Q: The target is the glutaredoxin-like protein NrdH from Eubacteriales: MEKVIVYTSNSCTYCTAVKNYLKQNDVEFEERNVSKPEYRKELINLGFMSVPVLKIGDEVIKGFDINAINNSLGL

The starting design is a 91-residue minibinder: NKNKKSSESSGEGAEYYDEDFVRDSLKDIFEENDADKAMDEIEKILEKNFPDFMRKSKEDAEKFLKKLRKEKKKGKDLDELAQRIVRFIFN

Co-folded model of the target and the binder:
């Protein structure tokens, strides 16, 4: 399975929802909260000012997009 | 309300614009670049993340960004510049 990174922020309801969805499907992921400067800079370099954003291997998914997540992970 | 426009950004994917993250990201861009480069990068990322706003208010946005470019060249406080952009976007 490709490495899964989830960019989040504090008090982000959709971020919580995507993490729960991944956990329910037994998908391992690394959370990167953009309150930390290095993760903030990573997300801006990807071109996004919103959360959540998932990076699955080389693929980047904007928002809690269930269809895109399923397609990328083979769910 | 602009920080709750989850339907604006992907059509299918729910997302959230955290104003503190947006402000801090803009500050980073100002800190890491000279005024011309910073404003070019800011314009690009705003067009990508807030396209309807940039298109609806194009003349106002261009005037606003031109003013900020001058202020950055004059050494204005970066937190203040970033906060002004946040207010411009989220009103």
């Amino acid at each position: 399975m490709e490495k899964v990174i989830v960019y989040t922020s504090n008090s982000c309801t959709y971020c919580t929802a995507v993490k729960n969805y991944l956990k329910q499907n037994d998908v391992e992921f690394e959370e990167r909260n953009v309150s930390k400067p290095e993760y903030r800079k990573e997300l801006i370099n990807l071109g996004f000012m919103s959360v959540p954003v998932l990076k699955i291997g080389d693929e980047v998914i904007k928002g809690f997009d269930i269809n895109a997540i399923n397609n990328s992970l083979g769910l | 309300n602009k920080n709750k426009k989850s339907s604006e950004s992907s059509g299918e994917g729910a997302e959230y614009y955290d104003e503190d993250f947006v402000r801090d990201s803009l500050k980073d861009i100002f800190e890491e670049n000279d005024a011309d480069k910073a404003m070019d990068e800011i314009e690009k990322i705003l067009e990508k993340n807030f396209p309807d706003f940039m298109r609806k208010s194009k003349e106002d946005a261009e005037k606003f960004l031109k003013k900020l470019r001058k202020e950055k060249k004059k050494g204005k406080d970066l937190d203040e510049l970033a906060q002004r952009i946040v207010r411009f976007i989220f009103n």

How does it sit on the target?

A: Every structure and binding outcome here is computed, not measured. A binder loop makes backbone hydrogen bonds from Ala14 to target Phe64 and from Tyr16 to target Val51. The binder's second helix sets Phe21 among target Val34, Arg40, Leu43, Ile44 and Met49, while its third lies against target Gly47 to Met49.

Q: Taking that as the working design, does binding get worse or better with the binder variant E15D+F50Y?

A: Worse, most likely. The shorter Asp15 keeps the hydrogen bond to target Ser50 and the salt bridge to target Lys62, but loses packing against that lysine. Binder position 50 still only grazes target Met49, and binder Phe21 loses target Ile44. Either substitution could be responsible.

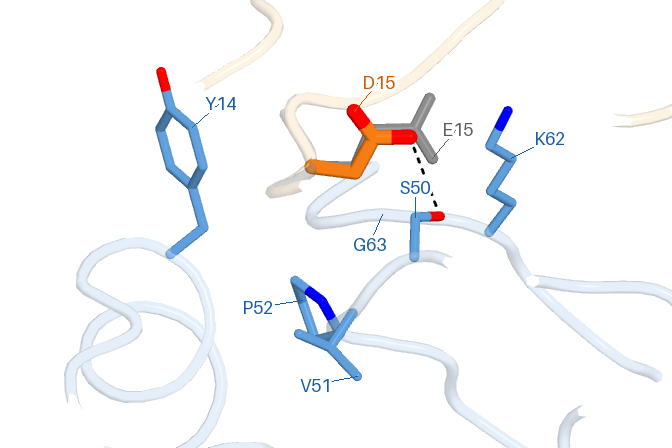
E15D near target Ser50 and Lys62, with the old side chain gray, the new one orange and target residues blue. Only one of the repeated predictions is pictured each time, with dashes for its possible hydrogen bonds; the text counts only contacts that most of the models share.

Q: Is E32L+I45K harmful or helpful?

A: Very harmful, the prediction suggests. Leu32 cannot keep the salt bridge to target Lys41. Lys45 retains target Ile44 but loses Gly47 and Met49, plausibly because a charge suits this nonpolar patch poorly.

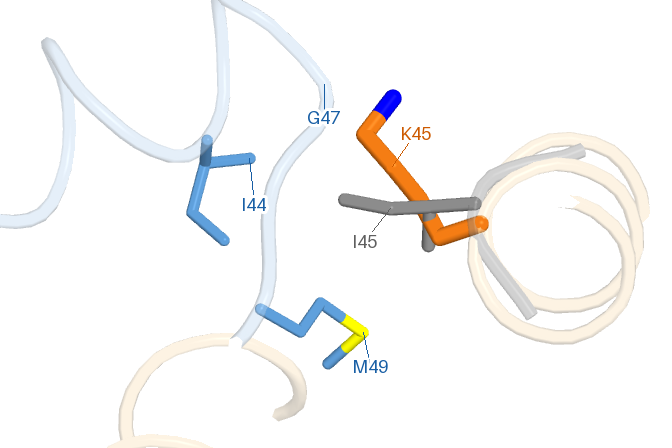
I45K beside target Ile44, Gly47 and Met49.

Q: Say whether S9A+S25A hurts or helps binding.

A: Neither, as modelled. Binder position 9 has no lasting contact either way. Ala25 meets target Arg40 and Ile44 as serine did, so the hydroxyl seems dispensable.

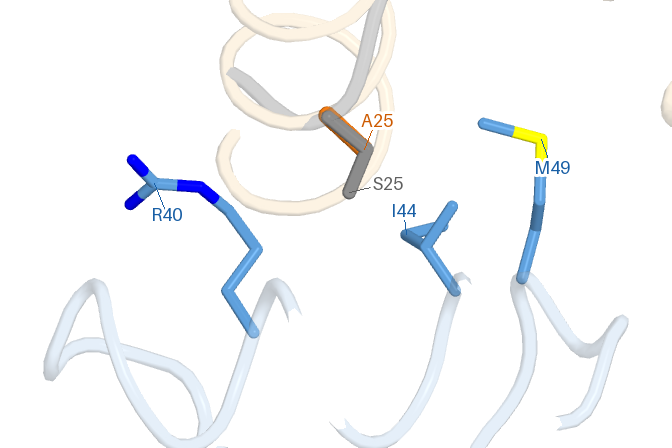
S25A beside target Arg40, Ile44 and Met49.

Q: Does G13Y+D18E lose or gain affinity relative to the working design?

A: It loses much predicted affinity. Tyr13 leans on target Asp65, which glycine only brushed, and binder Tyr16 gains target Ser11. However, Glu18 loses the hydrogen bond to target Ser9, perhaps because it is too long.

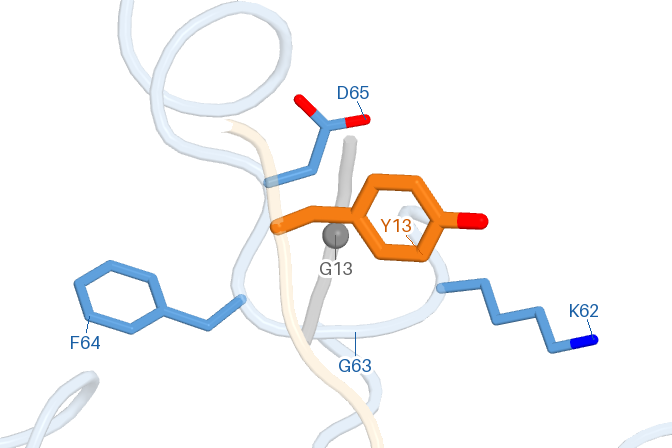
G13Y near target Lys62, Phe64 and Asp65.

Q: Does binding get worse or better with V22L+K48R?

A: Worse, by prediction. Leu22 still touches target Met49, and Arg48 adds a hydrogen bond to the backbone of target Gly47. Yet binder Leu26 loses target Met49 and binder Ile45 loses target Ile44, so the larger side chains may disturb nearby packing.

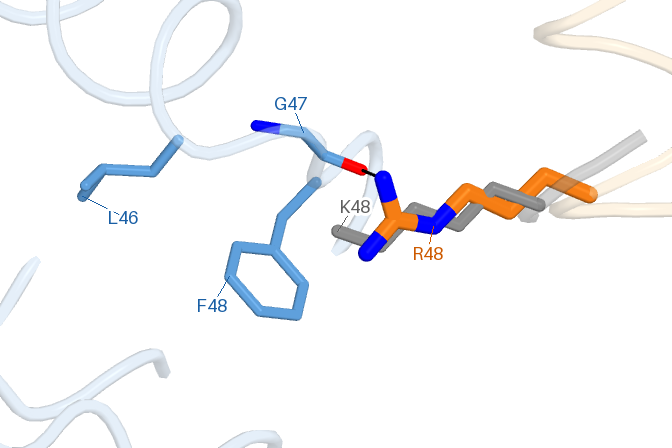
K48R beside target Leu46, Gly47 and Phe48.

Q: Is F21Y+S25W harmful or helpful?

A: Very harmful, apparently: no reliable bound arrangement is predicted. Phe21 and Ser25 both lay against target Arg40 and Ile44, and adding a hydroxyl and a bulky ring may overcrowd that surface.

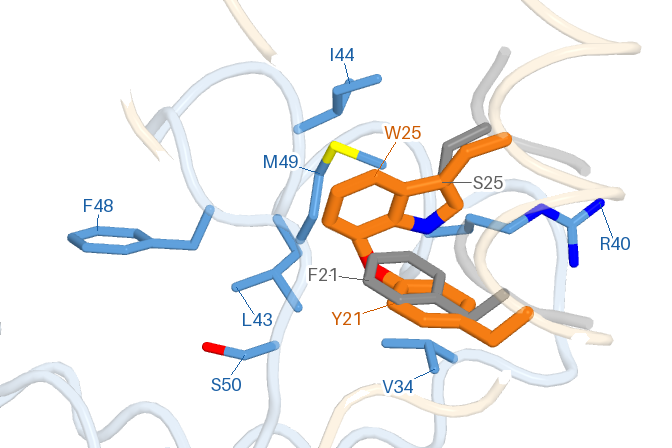
F21Y+S25W with target Val34, Arg40, Leu43, Ile44 and Met49.

Q: Does E15T+D24L hurt or help?

A: Neither, as computed. Thr15 still rests against target Ser50 and Lys62, without the hydrogen bond or salt bridge. Leu24 touches target Arg40, as aspartate did.

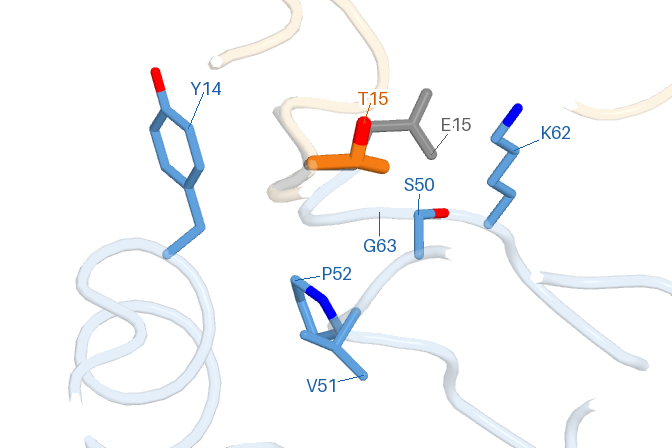
E15T near target Ser50 and Lys62.

Q: Does F30L+I45L lose or gain affinity?

A: It gains a great deal of predicted affinity and becomes the working design. Leu45 meets target Ile44, Gly47 and Met49, as isoleucine did, and binder position 30 still has no stable target contact. These contacts don't explain the gain, and neither substitution can take sole credit.

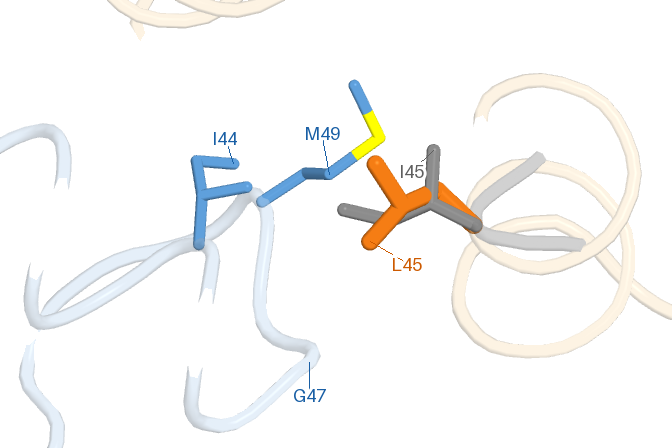
I45L beside target Ile44, Gly47 and Met49.

Q: From there, is binding worse or better with E15Q+D18V?

A: Much worse, the prediction says. Gln15 keeps the hydrogen bond to target Ser50 but not the salt bridge to target Lys62, and Val18 cannot hydrogen-bond its side chain to target Ser9. Nearby, binder Tyr16 shifts its packing from target Val51 to Thr13 and Tyr14, suggesting a reseated loop.

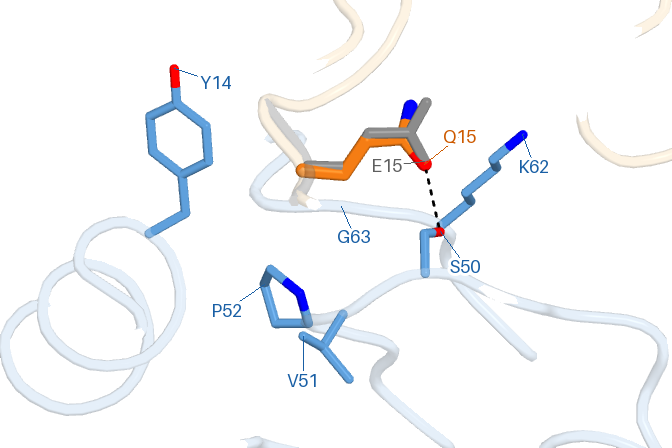
E15Q near target Ser50, Val51 and Lys62.

Q: Is Y16F+S25R harmful or helpful?

A: Very harmful, as modelled. Phe16 preserves the contacts with target Cys12 and Val51, while Arg25 trades target Arg40 for Met49. Binder Asp24 gains a salt bridge, but binder Leu26, Leu45 and Lys48 all lose contacts. Position 25 may lack room for a long side chain.

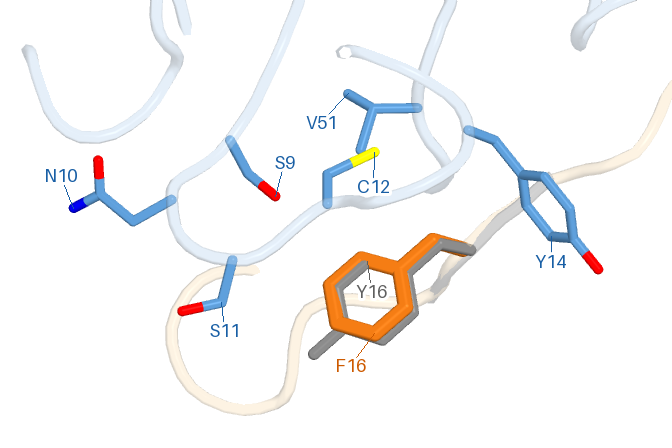
Y16F near target Cys12 and Val51.

Q: Say whether Y17F+F21D hurts or helps.

A: It hurts predicted binding badly. Asp21 all but leaves the hydrophobic patch, and Phe17 moves onto target Arg40, Leu43 and Ile44. The binder shifts, its backbone bond to target Phe64 passing from Ala14 to Gly13. A small acid probably cannot replace the ring.

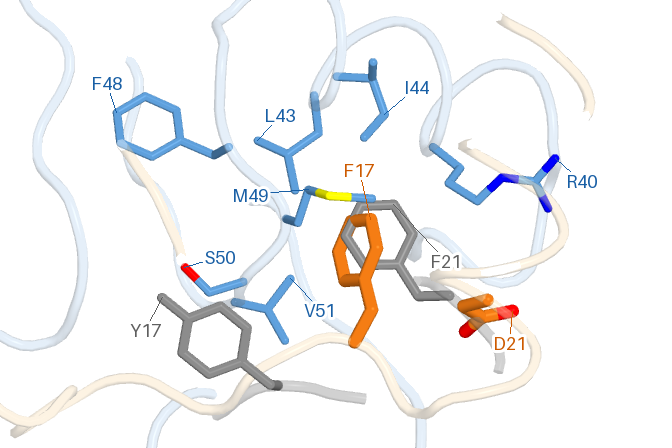
Y17F+F21D with target Arg40, Leu43, Ile44 and Met49.

Q: Does N49H+F50M lose or gain affinity?

A: It is expected to lose a lot. Binder Asn49 hydrogen-bonds to the backbones of target Gly47 and Met49, whereas histidine keeps only the Gly47 bond. Met50 loses a faint touch on target Met49, and binder Leu26, Leu45 and Lys48 also shed contacts.

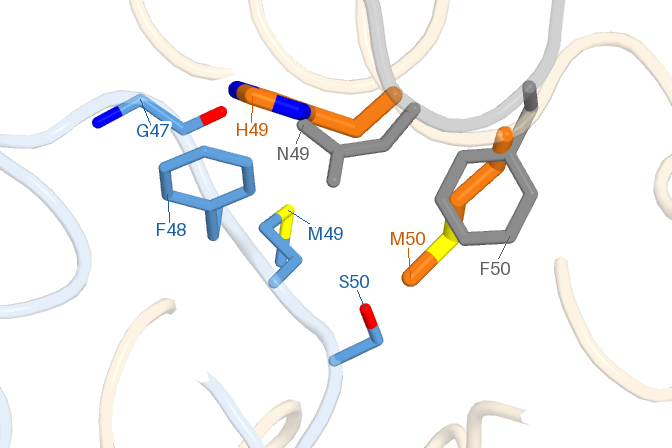
N49H+F50M beside target Gly47, Phe48 and Met49.

Q: Does binding get worse or better with K5S+A14G?

A: Neither, by prediction. Binder position 5 has no persistent contact either way. Gly14 gives up touching target Tyr14 but keeps the backbone bond to target Phe64, which needs no side chain.

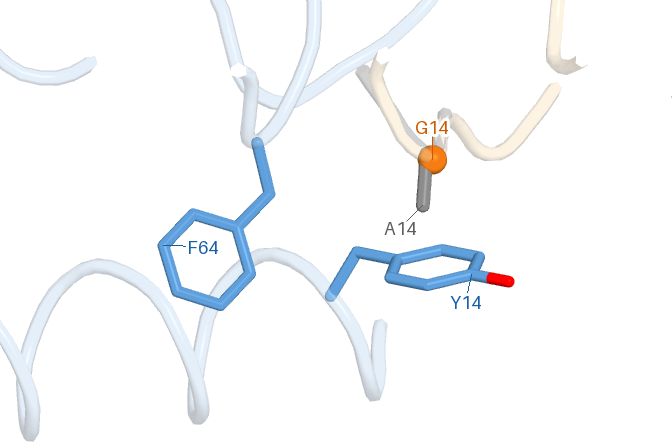
A14G beside target Tyr14 and Phe64.

Q: Is G13D+D28W harmful or helpful?

A: Very harmful, as computed. Asp13 loses the backbone bond that glycine makes to target Lys62 in the working design. Trp28 lies against target Lys41 and Ile44 but forfeits the salt bridge to target Arg40. Binder Asp18 also releases target Ser9, so several polar links go together.

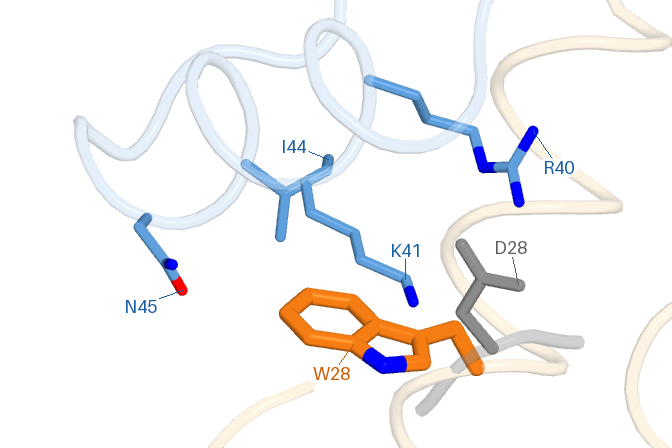
D28W near target Arg40, Lys41 and Ile44.

Q: Does A14G+N49T hurt or help?

A: It hurts modelled binding greatly. Gly14 again loses target Tyr14, which was tolerated before, so Thr49 is the likelier cause. It still touches target Met49 but loses the hydrogen bonds to the target backbone, probably lacking the reach of asparagine's amide.

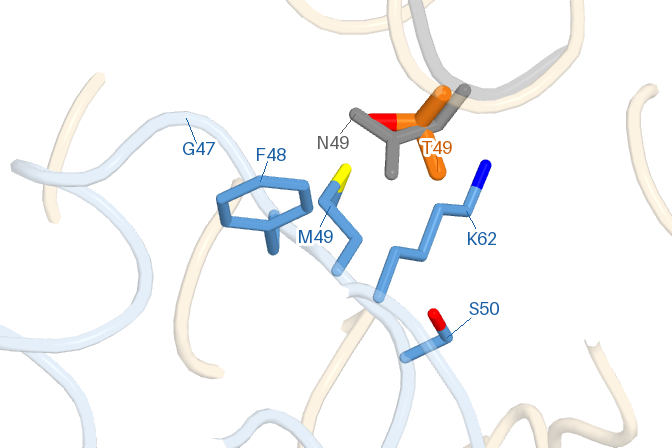
N49T beside target Gly47, Phe48 and Met49.

Q: Does N49R+F50L lose or gain affinity?

A: Predicted affinity falls sharply. Arg49 keeps the bond to target Gly47, loses that to target Met49, and brings positive charge near target Lys62, which may repel it. Leu50 makes no lasting contact, and binder Leu26 and Lys48 lose contacts too.

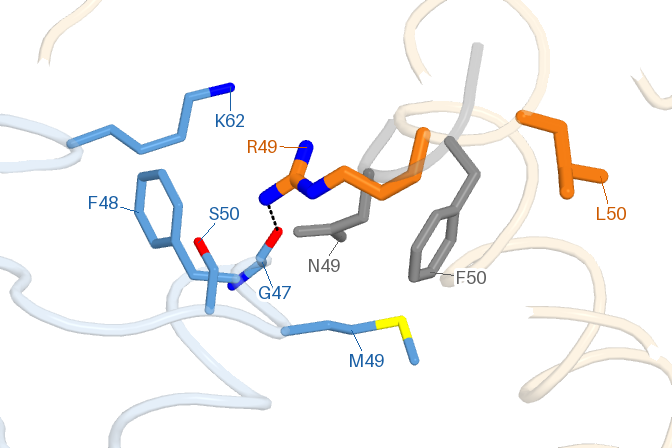
N49R+F50L with target Gly47, Met49 and Lys62.

Q: Is binding worse or better with A14G+E15A?

A: Most likely neither. Gly14 keeps its backbone bond, while Ala15 gives up the polar links to target Ser50 and Lys62. Those look dispensable, although a new predicted hydrogen bond from binder Tyr17 to target Lys62 may compensate.

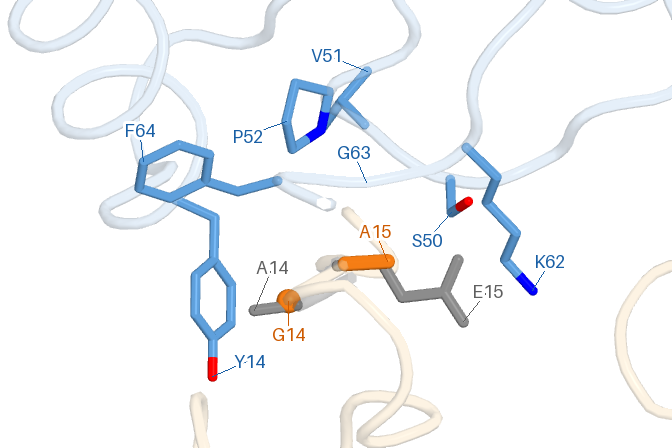
A14G+E15A near target Tyr14, Ser50, Lys62 and Phe64.

Q: Is E32D+L45D harmful or helpful?

A: Very harmful, the prediction suggests. Asp32 preserves the salt bridge to target Lys41, but Asp45 loses target Ile44 and Gly47, keeping only Met49. Binder Phe21 and Ser25 also lose packing. As with lysine, charge at binder position 45 seems a poor match.

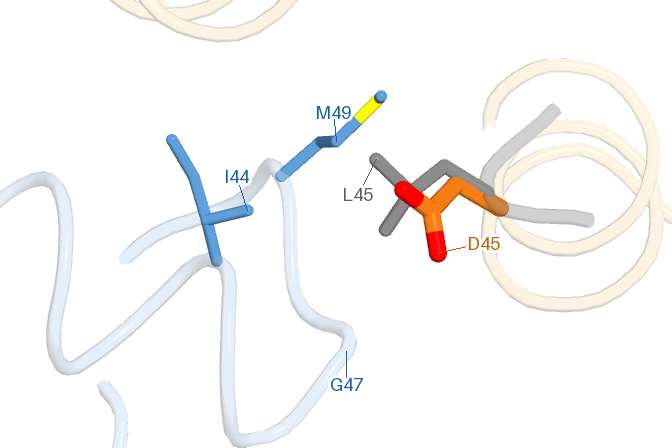
L45D beside target Ile44, Gly47 and Met49.

Q: Say whether Y17F+D24L hurts or helps.

A: It helps predicted binding, and both substitutions are carried forward. Phe17 still meets target Met49 and Ser50, Leu24 still meets target Arg40, and binder Glu15 loses its salt bridge. Less polar side chains may suit the methionine and the arginine's hydrocarbon stem, but the contacts don't settle it, and no variant isolates either substitution.

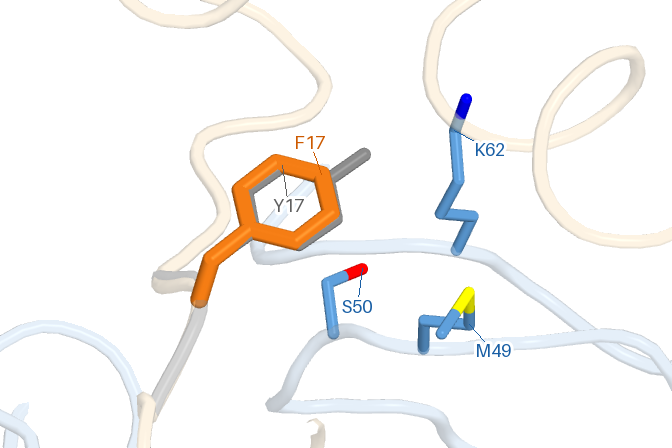
Y17F near target Met49, Ser50 and Lys62.

Q: Which design comes out best overall?

A: The one carrying Y17F+D24L+F30L+I45L, which has a confidently modelled interface and is predicted to bind far better than the start: NKNKKSSESSGEGAEYFDEDFVRLSLKDILEENDADKAMDEIEKLLEKNFPDFMRKSKEDAEKFLKKLRKEKKKGKDLDELAQRIVRFIFN

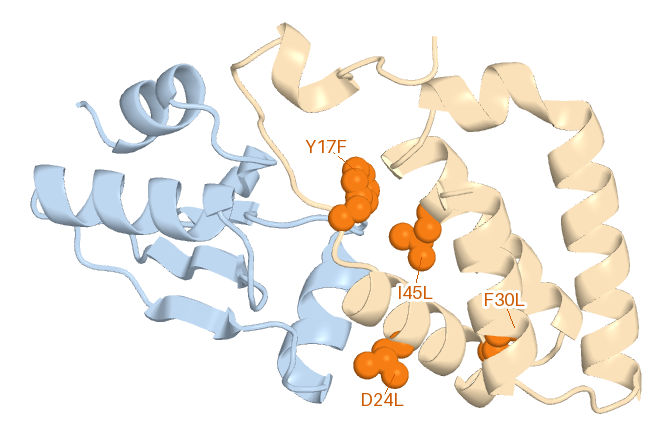
The final complex, with the target pale blue, the binder pale orange and side chains that differ from the start as orange spheres.

Q: What does this target want from a binder?

A: The predictions favor nonpolar cover around target Ile44 and Met49, from binder Phe21 and Leu45, with a small serine or alanine at position 25. The binder's gains come in pairs: Leu45 with Leu30, and Phe17 with Leu24.

Around that patch, they favor closely fitted polar links: binder Asn49 to the backbone of target Gly47 and Met49, Asp18 to target Ser9, and the loop's backbone to target Val51 and Phe64. Binder acids at 28 and 32, facing target Arg40 and Lys41, look worth keeping, as do binder Gly13 and Phe50, though that evidence comes from paired substitutions. The side chains at binder positions 14 and 15 seem more forgiving.

They disfavor binders with charge at 21 or 45, bulk at 25, or a replacement for Asp18 or Asn49, even when new contacts appear elsewhere.